# Mutating a nanobody against the ribosomal processing protease Prp

The target, the cysteine protease Prp from Oscillospiraceae: MITAEFFLQGERFSGVSVRGHAGYAAYGHDVVCASVTSAVELVANGITEILKIPASVGAFENEVRIDLPDDLPVEAEQFLKALRLHLELLKQDYPENLRLTDTEV

The starting nanobody (VHH): EVQLVESGGGLVQPGRSLTLSCAASGFTFSDVWMGWYRQAPGKQRELVAAIIDDRTAYADSVKGRFTISRDNAKNSIYLQMNSLRPEDTALYYCARPDPRRGWLGLVWGQGTQVTVSS

Co-folded model of the target and the binder:
């Protein structure tokens, strides 16, 4: 089970935390884990390398986390919105492998 | 090719200050995201501060006490740590996204130890 938790301040996305892994066969990464990881890293690259925004990015064995700066730049938030949509669509194909939650912070 | 070397760690008393340095080589330094991370014993590595150009971000636990800065002429970033607390004890690393892989890989230094103890 992979959990993606999106952080909100009112109507604005401020960050995301992606935790866990699907627990598949010993020799393979599951397609859900690979798809989610790639999407999150695309978003991090878009925010820091394209937009030049100093988001807080943690990439650890069991968690990838992105937090936007306090002023919540609109262009960076659009990347988080795109990720939210992408994962929602992925969840339609893999409802038992991916959970999405939203948390007011 | 890309190398990051931290320095400036040490043993200090609570309430004191310390400045960490990270010397970078092997890439064009300007406009690159760089950050300071720390890892306390038994804990996961956490971001402390980030900088790109003159824009900065900080972890809540260090806001108002730590300041990240950069000197493009010296290819270096710095972390000014004021009002140090025992919970700031950690191995401090500087890092950047890999020039070829971005956030698919991070380039880390070897770290510099900061110990805050009376």
């Amino acid at each position: 089970m992979i959990t993606a938790e999106f952080f909100l301040q009112g109507e604005r996305f401020s960050g995301v935390s992606v935790r866990g892994h699907a627990g598949y066969a010993a020799y393979g990464h599951d397609v859900v884990c690979a798809s989610v990881t790639s999407a999150v890293e695309l978003v991090a690259n878009g925010i820091t390398e394209i937009l030049k925004i100093p988001a807080s990015v943690g990439a650890f064995e069991n968690e990838v986390r992105i937090d936007l700066p306090d002023d919540l730049p609109v262009e960076a938030e659009q990347f988080l919105k795109a990720l939210r949509l992408h994962l929602e669509l992925l969840k339609q194909d893999y409802p038992e492998n991916l959970r999405l939650t939203d948390t007011e912070v | 090719e890309v190398q990051l070397v931290e320095s400036g760690g040490g043993l200090v008393q609570p309430g004191r200050s310390l400045t960490l340095s990270c010397a970078a080589s092997g890439f064009t330094f300007s406009d690159v995201w760089m950050g300071w991370y720390r890892q306390a014993p038994g804990k996961q590595r956490e971001l402390v501060a980030a900088i790109i150009d003159d824009r900065t971000a900080y972890a809540d636990s260090v806001k108002g006490r730590f300041t990240i800065s950069r000197d493009n002429a010296k290819n270096s970033i710095y972390l000014q740590m004021n009002s140090l607390r025992p919970e700031d004890t950690a191995l401090y690393y500087c890092a950047r996204p890999d020039p070829r892989r971005g956030w698919l890989g991070l380039v880390w230094g070897q770290g510099t130890q900061v110990t805050v103890s009376s």

The site on Prp comprised a helix face (T37, E41, A44, N45, T48, E49), the following loop (K52 to A55) and a strand (S56 to F60), with Y24, P69 and D70 in neighbouring loops. Initially, the binder's W103 lay against the helix, its W33 and I52 met the loop, and its Y37 hydrogen-bonded to the strand.

Numbering is sequential along each chain and follows no antibody scheme. Nothing was measured in a lab: all structures and effects on binding were computed.

## L106Q

This CDR3 mutation was predicted to be helpful and became the current lead. The leucine had made no lasting contact, whereas glutamine grazed target V57 and A59, and binder R55 gained a hydrogen bond to the target's K52 backbone. An amide may suit the strand's exposed backbone better than a hydrocarbon does.

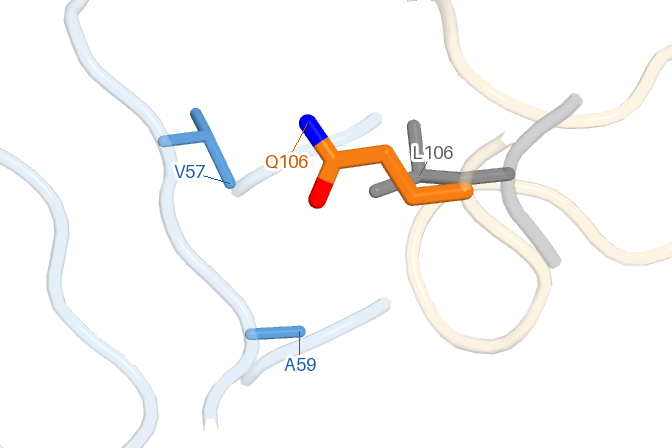
L106Q, with the old side chain in gray, the new one in orange, and target V57 and A59 in blue. Dashes in these pictures mark polar contacts in a single prediction; only those that persist from model to model count as bonds in the text.

## W33M

Computed binding went down with W33M in CDR1. Methionine still rested against target T48 and P54 but lost tryptophan's hydrogen bond to the A55 backbone. Its lack of a side-chain donor was the likely problem.

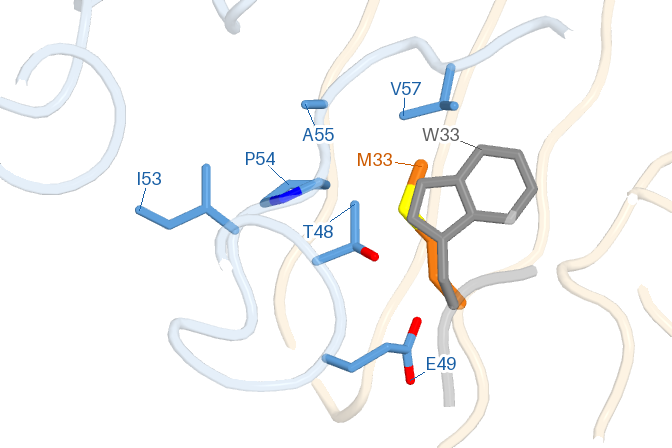
W33M beside target T48, P54 and A55.

## I52P and L104Y

This pair scored far below the current lead. Binder I52 had nestled against target T48 and K52 to P54, and binder L104 against target T37 and E41, but the variant could not be placed reliably. Proline might have distorted CDR2, or tyrosine might have crowded the helix.

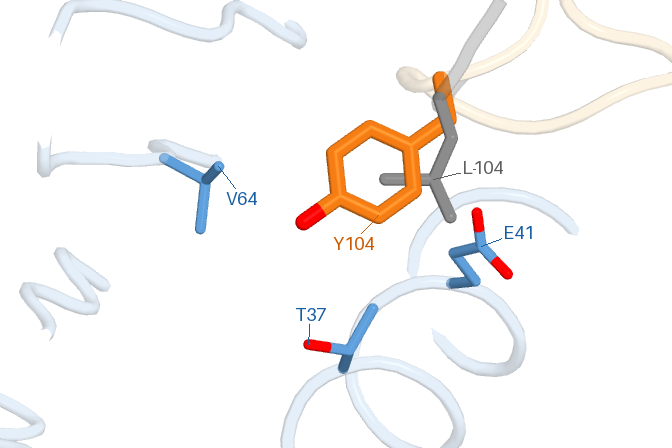
L104Y near target T37, E41 and V64.

## W33K

Lysine at position 33 was predicted to be severely damaging, and no credible binding mode remained. A flexible, charged chain was probably a poor substitute for a ring that both covered target T48 and P54 and bonded to A55.

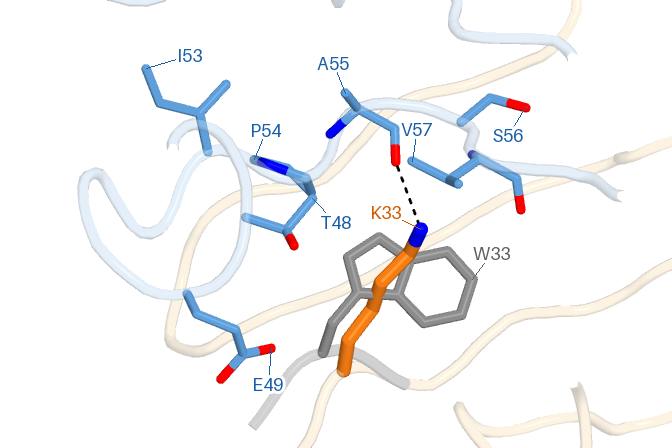
W33K with target T48, P54, A55 and V57.

## W33N and W103V

Replacing both tryptophans was expected to reduce affinity sharply, and the pose became uncertain. Binder W103 had covered target A44, N45, T48 and V57 and hydrogen-bonded to T48, which binder W33 also touched. Two small side chains presumably left much of that surface bare.

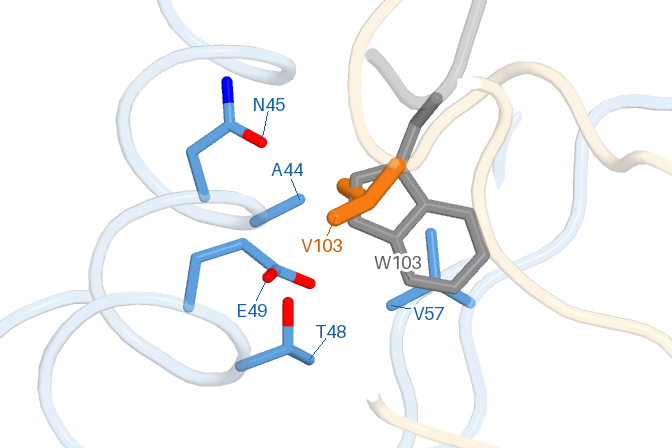
W103V facing target A44, N45, T48 and V57.

## F29V

F29V was predicted to be harmless, scoring about level with the current lead, and was not carried forward. Neither side chain at this CDR1 position made steady contact with Prp.

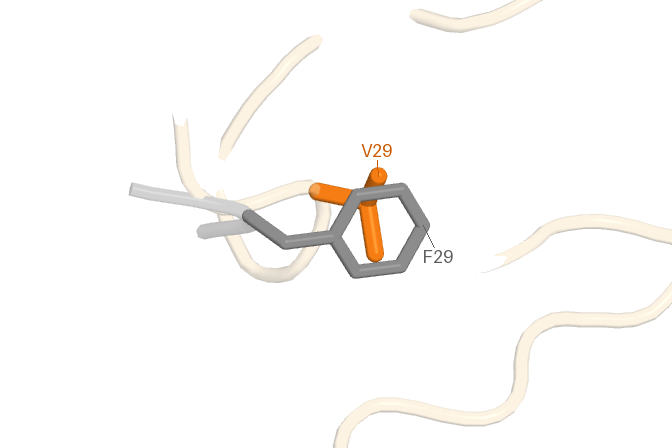
F29V, with no target residue near enough to draw.

## G102S

The serine variant scored below the current lead. Glycine in CDR3 had only brushed target E41 and N45, while serine hydrogen-bonded to both, so the contacts did not explain the drop. The loop may depend on glycine's conformational freedom.

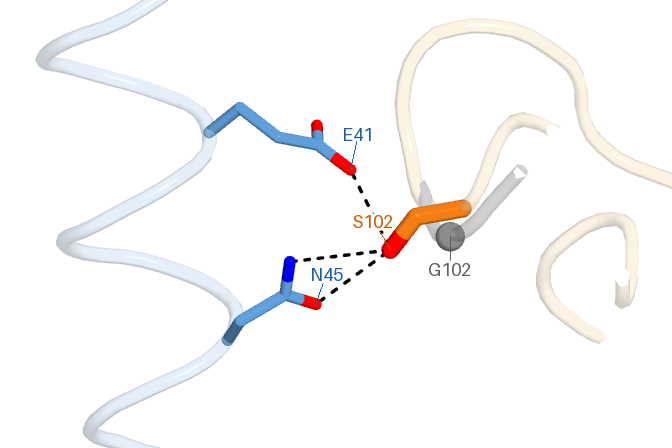
G102S next to target E41 and N45.

## R55K and G102Y

Together these sent computed binding steeply down and left no dependable pose. Binder R55 had leaned on target P54 and bonded to the L51 and K52 backbone, a bridge that lysine makes less readily. Tyrosine also added bulk near target E41 and N45. Either change could have been responsible.

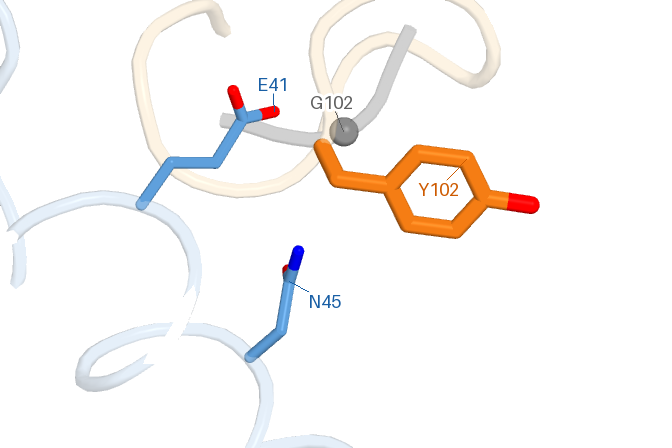
G102Y laid onto the earlier design's pose, by target E41 and N45.

## W33Y and A57S

This variant was expected to enhance affinity and took over as the current lead. Tyrosine kept the contacts with target T48, P54 and A55 and added a hydrogen bond to the V57 backbone. Serine in CDR2 bonded to the target's P54 backbone but lacked alanine's contact with P69, and binder A50 lost touch with target P54. The new backbone bonds plausibly outweighed the lost packing.

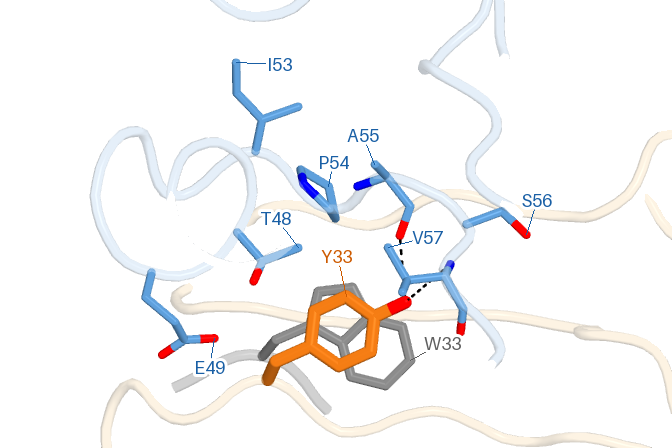
W33Y among target T48, P54, A55 and V57.

## D53N and W103P

The combination was predicted to be very harmful, and no convincing complex emerged. Binder D53 had no steady partner, so suspicion fell on proline, which removed the large ring from the target helix and constrained CDR3. Neither mutation was tried alone, however.

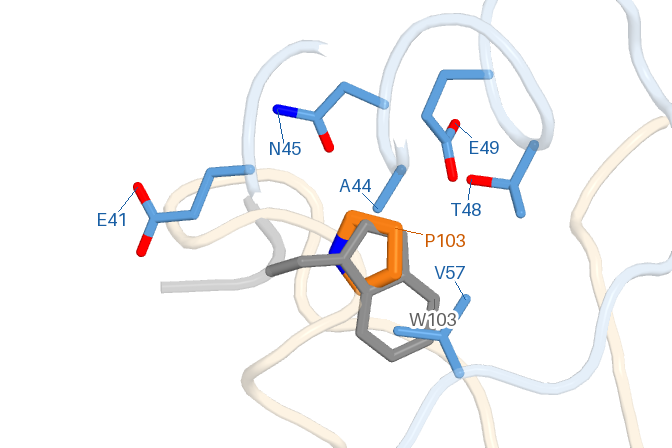
W103P opposite target A44, N45, T48 and V57.

## Y33W and R55K

These mutations scored below the current lead. Tryptophan retained the contacts with target T48 and A55 but gave up tyrosine's V57 bond and P54 contact. Lysine stayed against target P54 without arginine's bond to the K52 backbone.

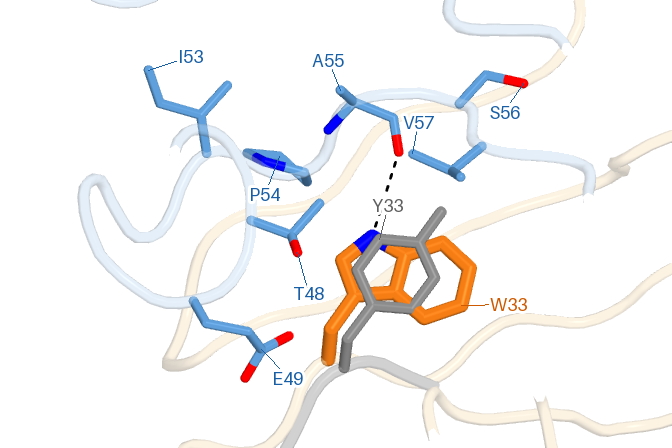
Y33W alongside target T48, P54, A55 and V57.

## Y33W

On its own, the reversion also lowered computed binding, again losing the target V57 bond and P54 contact. Tyrosine was thus preferred in this background, and the previous drop did not need R55K to explain it.

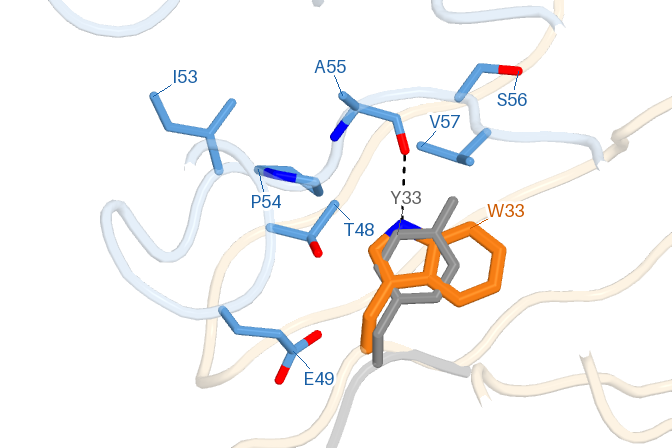
Y33W near target T48 and the stretch from I53 to V57.

## Y33M and T56V

This pair was expected to reduce affinity. Methionine preserved packing with target T48 and P54 but bonded to neither A55 nor V57, while binder position 56 skimmed target P54 before and after. Binder A50 regained its contact with that proline, yet the missing hydrogen bonds probably mattered more, as with W33M.

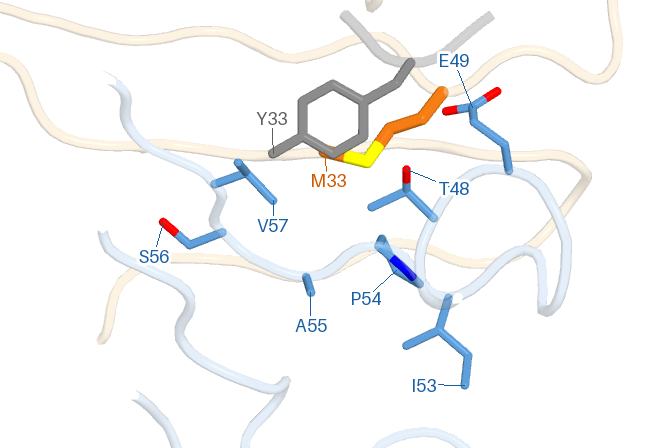
Y33M by target T48, P54, A55 and V57.

## Y33W and P97K

Computed binding went up, making this variant the current lead. Proline in CDR3 had hardly reached target E49; lysine lay along it and hydrogen-bonded to N45, perhaps helped by the glutamate's opposite charge. Binder Y37, A50 and I52 gained contacts with target S56, P54 and T48, respectively.

Tryptophan at 33 again lacked the target V57 bond, and binder W103 lost its packing with target N45 and its bond to T48. Since Y33W alone had scored lower, P97K appeared to supply the gain.

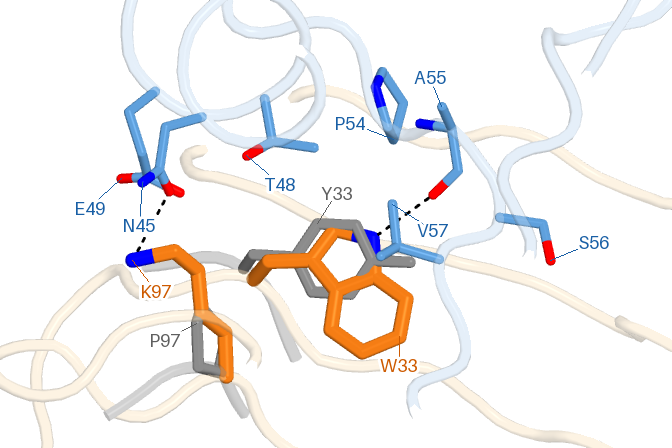
Y33W and P97K with target N45, T48, E49 and A55.

## A50R and W103L

The variant scored far below the current lead and had no trustworthy pose. Binder A50 had sat against target P54, where arginine may not fit. Leucine was also unlikely to match W103, which by then spanned target E41, A44, T48 and V57 and hydrogen-bonded to E41 and N45.

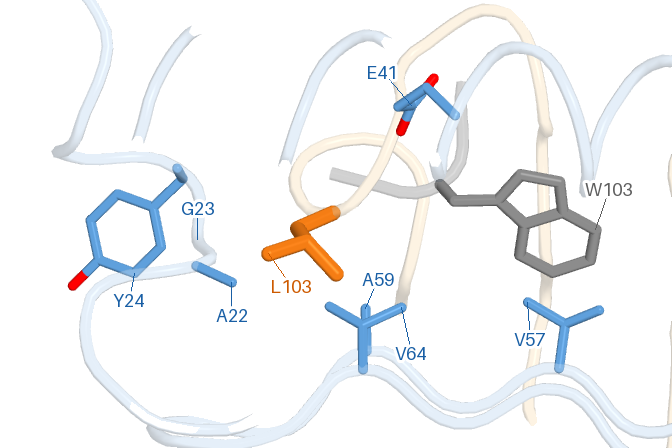
W103L laid onto the earlier design's pose, with target Y24, E41, V57 and A59.

## S57T and G102H

These were predicted to be strongly damaging. Threonine kept serine's contacts with target P54 and P69, and histidine, like glycine, merely grazed target E41. Elsewhere, binder R55 lost its hold on target K52 and binder Y37 its bond to target S56, although W33, Y37 and W103 of the binder each gained packing. That suggested a shifted interface but did not fully explain so large a drop.

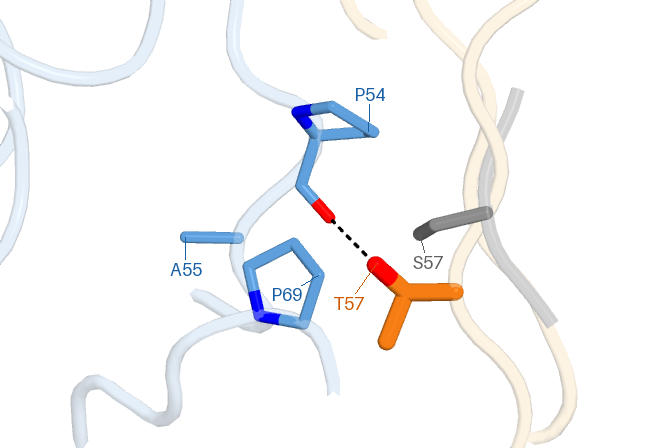
S57T beside target P54, A55 and P69.

## A50L and W103H

Predicted affinity fell heavily, and the binder's placement became unreliable. Leucine may have crowded target P54, while histidine offered the helix a smaller, more polar ring than tryptophan. The two effects could not be separated.

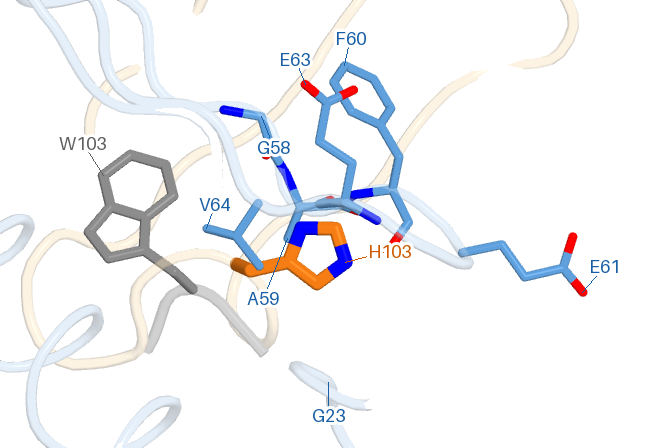
W103H laid onto the earlier design's pose, with target G58, A59, F60 and V64.

## What the predictions favored

The best design carried A57S, P97K and L106Q: EVQLVESGGGLVQPGRSLTLSCAASGFTFSDVWMGWYRQAPGKQRELVAAIIDDRTSYADSVKGRFTISRDNAKNSIYLQMNSLRPEDTALYYCARKDPRRGWLGQVWGQGTQVTVSS

It scored far above the start, and its interface was modelled with moderate confidence.

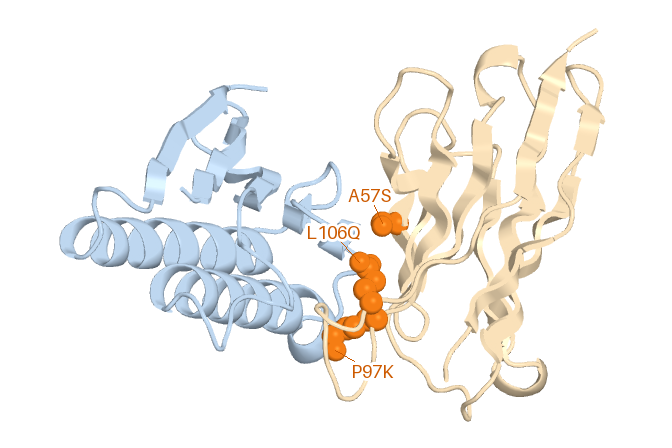
The final complex, with Prp in pale blue, the nanobody in pale orange and the side chains that differ from the start as orange spheres.

Against the target helix, the predictions favored tryptophan at binder position 103 and lysine at 97, the latter reaching target N45 and E49. Every variant lacking W103 scored far lower, although each carried a second mutation.

Along the target's loop and strand, they favored side chains that hydrogen-bond to backbone. Binder position 33 did best as an aromatic donor to target A55; tyrosine beat tryptophan in a direct comparison but was never combined with K97. Binder R55 bonded to target K52, binder S57 to target P54, binder Y37 to target V57, and binder Q106 to target V57 and A59. The binder's A50 and I52 supplied nonpolar packing around target P54.

The predictions argued against methionine or lysine at binder position 33 and against replacing G102, even when that added hydrogen bonds. On the weaker evidence of paired mutations, they also disfavored bulk at 50, proline at 52 and tyrosine at 104.